The starting design is a 93-residue minibinder that lays its first two helices against a spore coat protein from Bacillota, with a small contribution from its third helix.

Target sequence: MALKNTLNLGNINQQELQSIREIASSHQMMATKFDFYSNQCQDQQLKQLFKQSGQDAQTTATNLTNSL

Starting design: MSVKELYEKVVEKVADKIEAMWEEAQRKVKEDGFDPEEAKKYFLEAAKTYIEAYKNEPELLDYLEKVIKERAKYEELKELVLKEIEKVKKENQ

Along the binder's first helix, Val3 and Leu6 meet target Ile20, Met21 rests against target Phe34 and Leu49, and Lys17 and Lys28 form salt bridges with target Asp56 and Asp43, respectively. The second helix presents Tyr42, Ala46, Thr49 and Tyr50 to a largely hydrophobic target surface that includes Met30, Phe34, Leu46 and Phe50. All structures and effects described here are computed, not measured: they reflect how a structure prediction model rates the interface.

## Candidate 1: Tyr50His

Tyr50His, in the binder's second helix, is expected to give a weaker binder than the starting design. The tyrosine lies against target Met30 and Phe34, and the smaller, more polar histidine may cover them less well. The model cannot place the candidate reliably, so its new contacts are unknown.

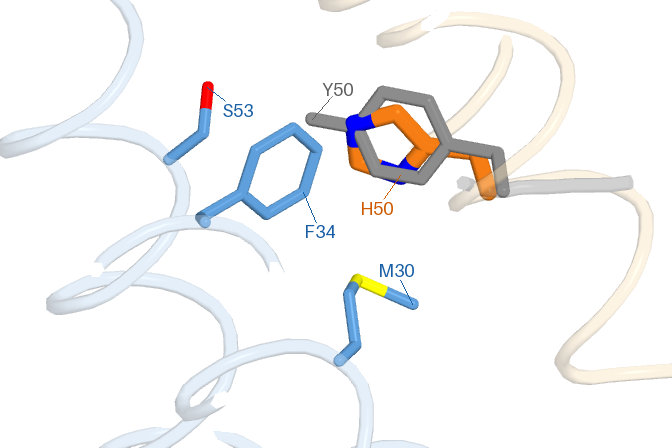
Tyr50His, with the old side chain in gray, the new one in orange, and target Met30, Phe34 and Ser53 in blue. Here and below, any dashes link polar atoms that lie close in one sampled model; the discussion ignores those that don't recur across predictions.

## Candidate 2: Leu6His

With Leu6His in the first helix, predicted binding is weaker. The leucine sits among target Leu7, Ile20 and Leu64. No dependable pose emerges for the mutant, but a polar ring is probably a poor partner for these aliphatic side chains.

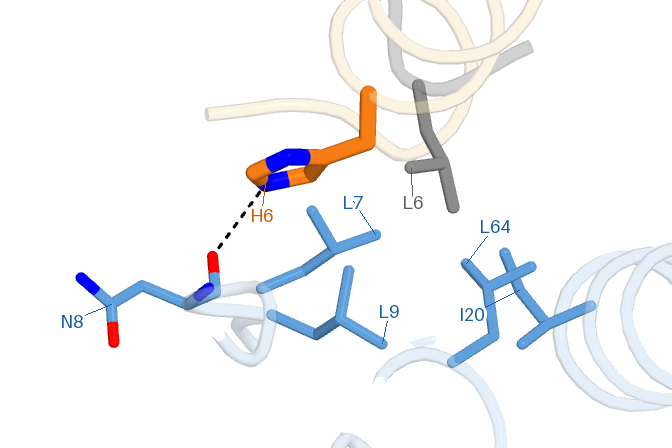
Leu6His among target Leu7, Leu9, Ile20 and Leu64.

## Candidate 3: Lys13Met and Val14Lys

The first-helix pair Lys13Met and Val14Lys also weakens predicted binding. Originally, binder Lys13 contacts target Ala2, while Val14 only grazes target His27 and Met30. A long, charged side chain at position 14 might be hard to accommodate, but the pose is uncertain and either mutation could be responsible.

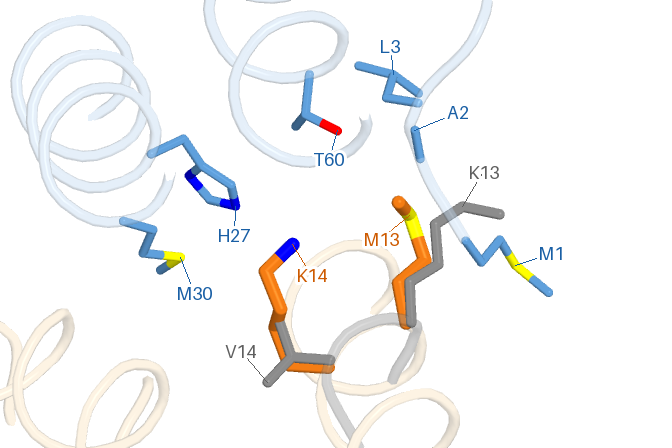
Lys13Met and Val14Lys near target Ala2, His27 and Met30.

## Candidate 4: Thr49Glu and Tyr50Trp

A candidate carrying Thr49Glu and Tyr50Trp is expected to be a much weaker binder. Both original second-helix residues contact target Met30 and Phe34, and the threonine also reaches target Lys33. Glutamate could in principle pair with that lysine, but added charge and bulk may disrupt the hydrophobic fit. There is no reliable pose to confirm this.

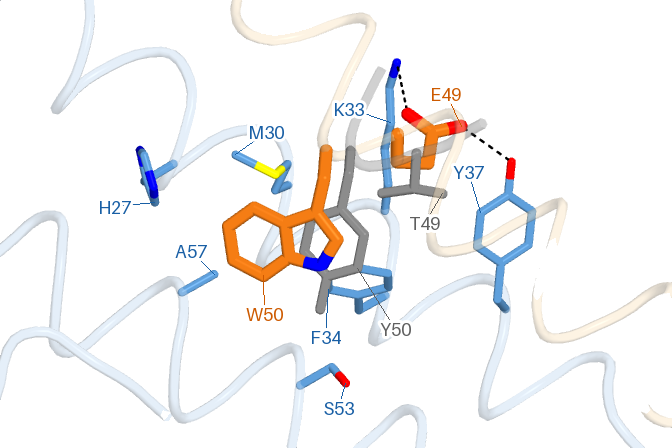
Thr49Glu and Tyr50Trp beside target Met30, Lys33 and Phe34.

## Candidate 5: Lys17Ile

Predicted binding is far weaker after the single mutation Lys17Ile. From the middle of the first helix, the lysine contacts target Ser53 and pairs with target Asp56. Isoleucine is shorter and uncharged, so loss of the salt bridge is a likely cause, although the mutant's placement is unresolved.

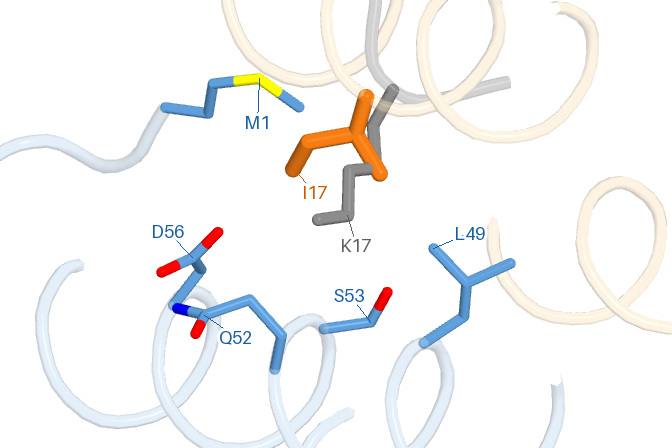
Lys17Ile near target Gln52, Ser53 and Asp56.

## Candidate 6: Lys28Thr and Ala53Arg

Together, Lys28Thr and Ala53Arg make predicted binding much weaker. Binder Lys28 forms a salt bridge with target Asp43, hydrogen-bonds to Gln45 and leans on Leu46, while binder Ala53 sits close against target Ser26 and Met30. Threonine gives up the charge, and arginine may crowd the alanine's site. The pose is uncertain, and the two effects cannot be separated.

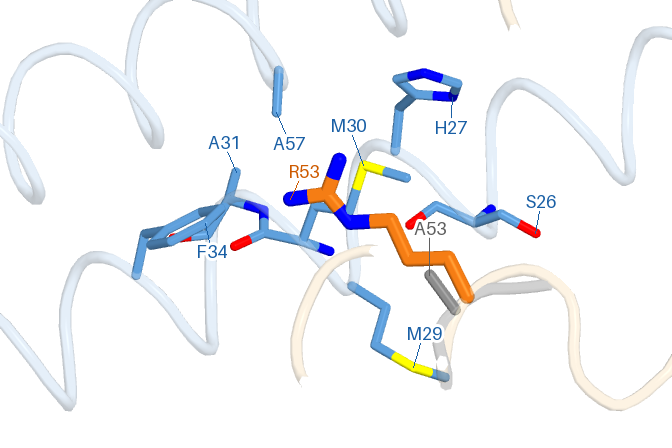
Ala53Arg laid onto the starting design's pose, near target Ser26, His27 and Met30.

## Candidate 7: Lys28Glu and Tyr54Phe

Lys28Glu with Tyr54Phe is likewise expected to produce a far weaker binder. The first puts a negative charge where lysine paired with target Asp43. The second removes the hydroxyl from a ring contacting target Ser26, His27 and Met30. Charge repulsion is plausible, but neither mutation is tested alone and the model settles on no clear arrangement.

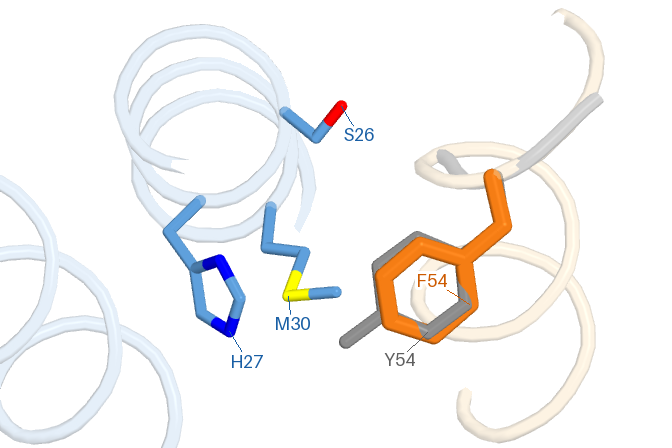
Tyr54Phe laid onto the starting design's pose, beside target Ser26, His27 and Met30.

## Candidate 8: Tyr42Glu and Tyr50Trp

When Tyr42Glu accompanies Tyr50Trp, predicted binding is much weaker. Binder Tyr42 nestles against target Cys41, Leu46 and Phe50, a nonpolar patch that probably disfavors a carboxylate. Tryptophan could also fit poorly against target Met30 and Phe34, though no trustworthy pose is available. The starting design remains the running best.

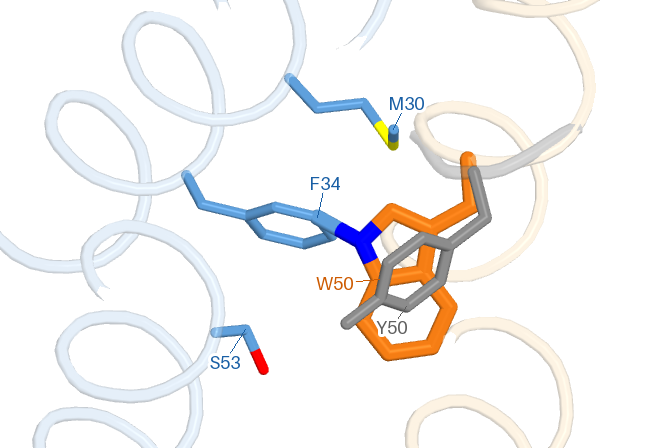
Tyr50Trp with target Met30, Phe34 and Ser53.

## Candidate 9: Tyr7Leu

Tyr7Leu, in the first helix, is expected to give a much stronger binder and becomes the running best. The tyrosine scarcely reaches target Ile23, whereas leucine packs against both Ile23 and Ser19.

Nearby, binder Val3, Leu6 and Val10 gain contacts with target Ile12, Leu3 and Thr60, respectively. Some contacts disappear, including binder Leu6 with target Ile20 and binder Met21 with target Phe34. The smaller side chain may let this end of the helix settle more snugly.

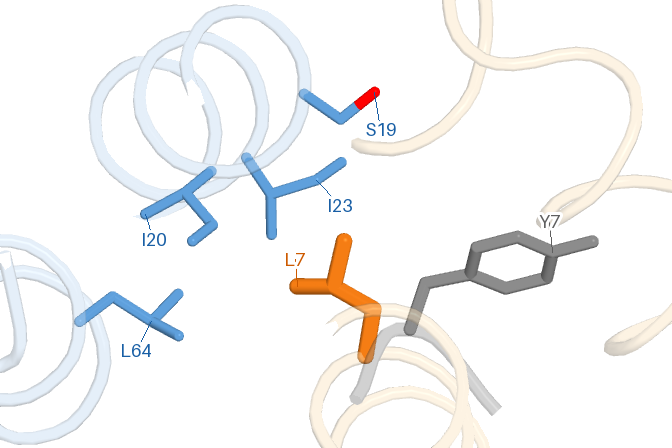
Tyr7Leu beside target Ser19, Ile20, Ile23 and Leu64.

## Candidate 10: Val3His and Tyr42Met

Adding Val3His and Tyr42Met to the new running best weakens predicted binding. Histidine keeps the valine's contacts with target Ile12, Glu16 and Ile20 but loses Leu9. Methionine keeps target Leu46 and Phe50 but loses Cys41. Thinner packing at either site could explain the result, and neither mutation is kept.

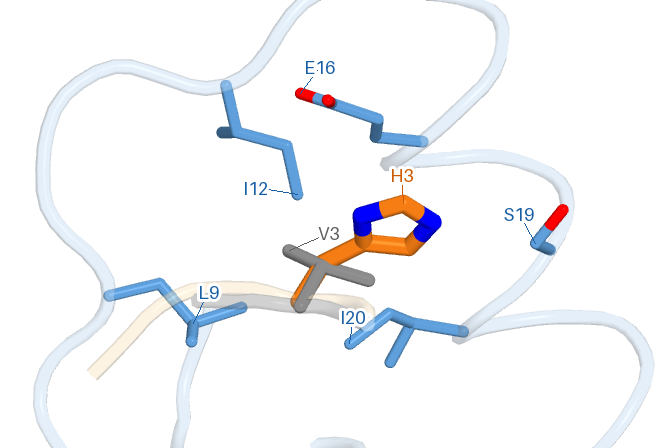
Val3His among target Leu9, Ile12, Glu16 and Ile20.

## Candidate 11: Glu24Leu and Phe34Met

Predicted binding is stronger with Glu24Leu and Phe34Met, and both join Tyr7Leu in the running best. On the first helix, Glu24 contacts only target Leu49, while leucine also reaches Gln45 and Leu46. In the following binder loop, methionine preserves the phenylalanine's contacts with target Asp43 and Leu46.

Better hydrophobic coverage may outweigh a new close approach between binder Asp32 and the similarly charged target Asp43. The gain belongs to the pair, since neither mutation is isolated.

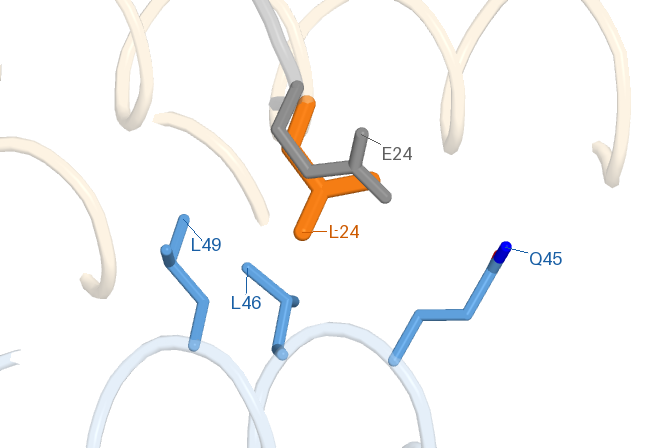
Glu24Leu beside target Gln45, Leu46 and Leu49.

## Candidate 12: Leu24Tyr and Leu60Met

The candidate with Leu24Tyr and Leu60Met is expected to be a much weaker binder than the running best. Tyrosine retains the leucine's partners and adds a hydrogen bond to the backbone of target Leu46, while methionine in the third helix still touches target Ile23. However, binder Lys28 loses its packing against target Asp43 and Leu46, and binder Leu7 loses target Leu64. The bulky ring may displace the neighboring lysine, costing more than the hydrogen bond returns.

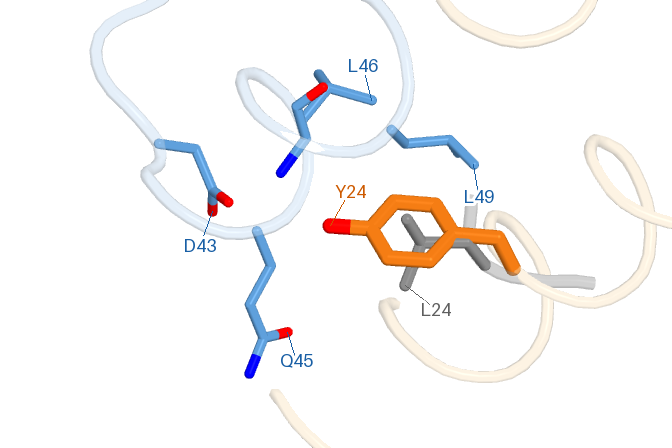
Leu24Tyr with target Asp43, Gln45, Leu46 and Leu49.

## Candidate 13: Tyr50His

Tyr50His, now made in the current running best, leaves predicted binding about the same and is not retained. Histidine keeps target Phe34 but gives up the contact with Met30 and a hydrogen bond to Ser53. The contrast with candidate 1 suggests that improved packing elsewhere makes the interface less dependent on this tyrosine.

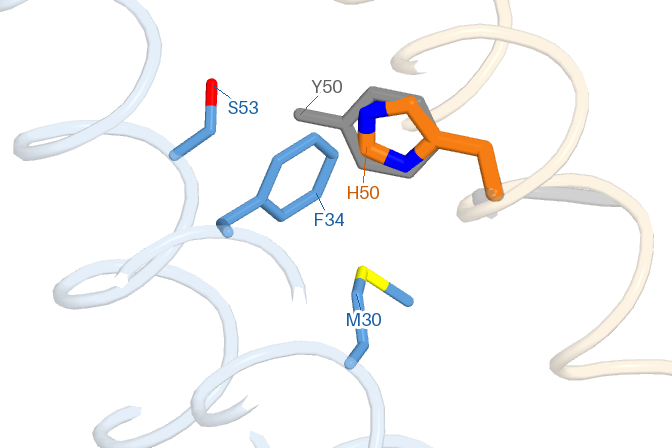
Tyr50His near target Met30, Phe34 and Ser53.

## Candidate 14: Asp16Glu

Predicted binding is essentially unchanged by Asp16Glu. Neither side chain at this first-helix position makes a lasting contact with the target, and both carry the same charge, which is consistent with a neutral result. The running best keeps aspartate.

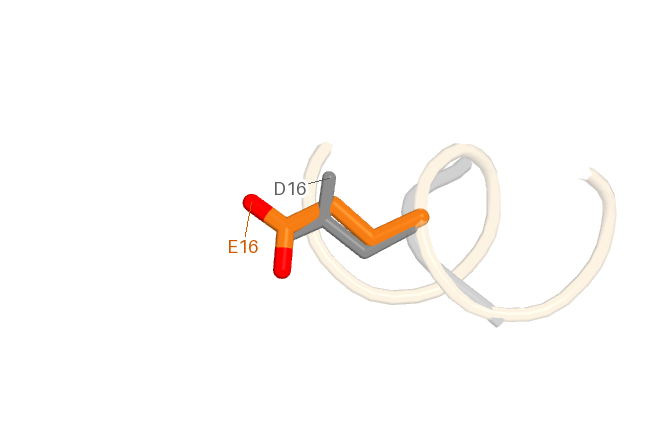
Asp16Glu, with no target residue close enough to be drawn.

## Candidate 15: Leu24Ser and Ala46Ile

Combining Leu24Ser and Ala46Ile is expected to yield a weaker binder. Serine loses target Gln45 and Leu46 and merely brushes Leu49. On the second helix, isoleucine adds target Phe50 to the alanine's contact with target Phe34. Lost hydrophobic coverage at position 24 is a plausible cause, although crowding by isoleucine could contribute.

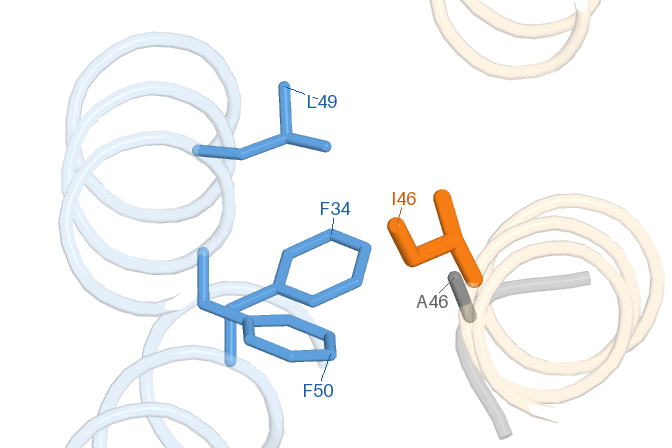
Ala46Ile beside target Phe34, Leu49 and Phe50.

## Candidate 16: Met1Trp and Tyr42Trp

With Met1Trp and Tyr42Trp, predicted binding stays about level, so the running best stands. The binder's first residue still contacts target Leu7. At position 42, tryptophan keeps target Cys41, Leu46 and Phe50 and extends to Tyr37 and Gln40. This site appears to accept a larger ring, but the added contacts bring the pair no evident advantage.

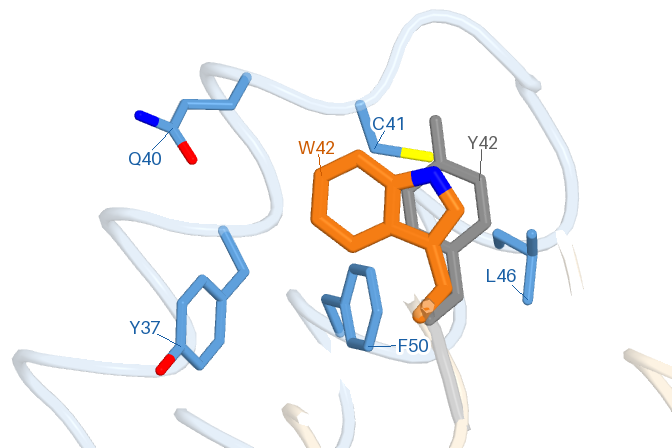
Tyr42Trp among target Tyr37, Gln40, Cys41, Leu46 and Phe50.

## Candidate 17: Val14Ser and Glu45Leu

Val14Ser and Glu45Leu make predicted binding stronger, and both are carried forward. Serine, like valine, only skims target His27. Leucine on the second helix contacts target Tyr37, as glutamate does, and binder Tyr50 loses its hydrogen bond to target Ser53. These contacts do not explain the gain. Leucine may suit the aromatic ring better, but its contribution is not isolated.

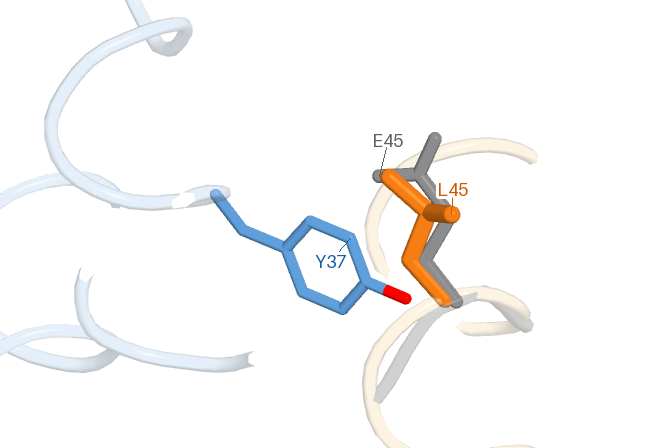
Glu45Leu beside target Tyr37.

## What the target favors

The best design overall is candidate 17, which carries Tyr7Leu, Val14Ser, Glu24Leu, Phe34Met and Glu45Leu. Its interface is modelled with confidence, and it is expected to be a much stronger binder than the starting design.

Final design: MSVKELLEKVVEKSADKIEAMWELAQRKVKEDGMDPEEAKKYFLLAAKTYIEAYKNEPELLDYLEKVIKERAKYEELKELVLKEIEKVKKENQ

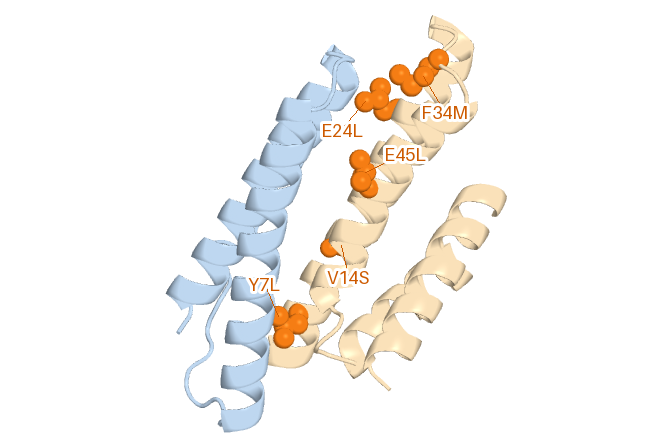
The final complex, with the target in pale blue, the binder in pale orange and side chains that differ from the start as orange spheres.

The predictions favor medium-sized aliphatic side chains along the binder's first helix. Leucine at position 7, against target Ser19 and Ile23, has the clearest support, and leucine is preferred to histidine at position 6. Paired mutations also point to valine at position 3 and leucine at position 24. Positive charge is favored opposite the target's aspartates: binder Lys17 for Asp56 and, on paired evidence only, binder Lys28 for Asp43.

On the second helix, the favored designs keep an aromatic ring at position 42 against target Leu46 and Phe50, and Thr49 and Tyr50 over target Met30 and Phe34, although an improved interface tolerates histidine at 50. Binder Leu45, facing target Tyr37, is favored in company with Ser14.

The predictions argue against removing the salt-bridging lysines or placing polar or charged groups in the hydrophobic patches. They also suggest caution with extra bulk at binder positions 7, 24, 50 and 53, although only position 7 is tested for this on its own.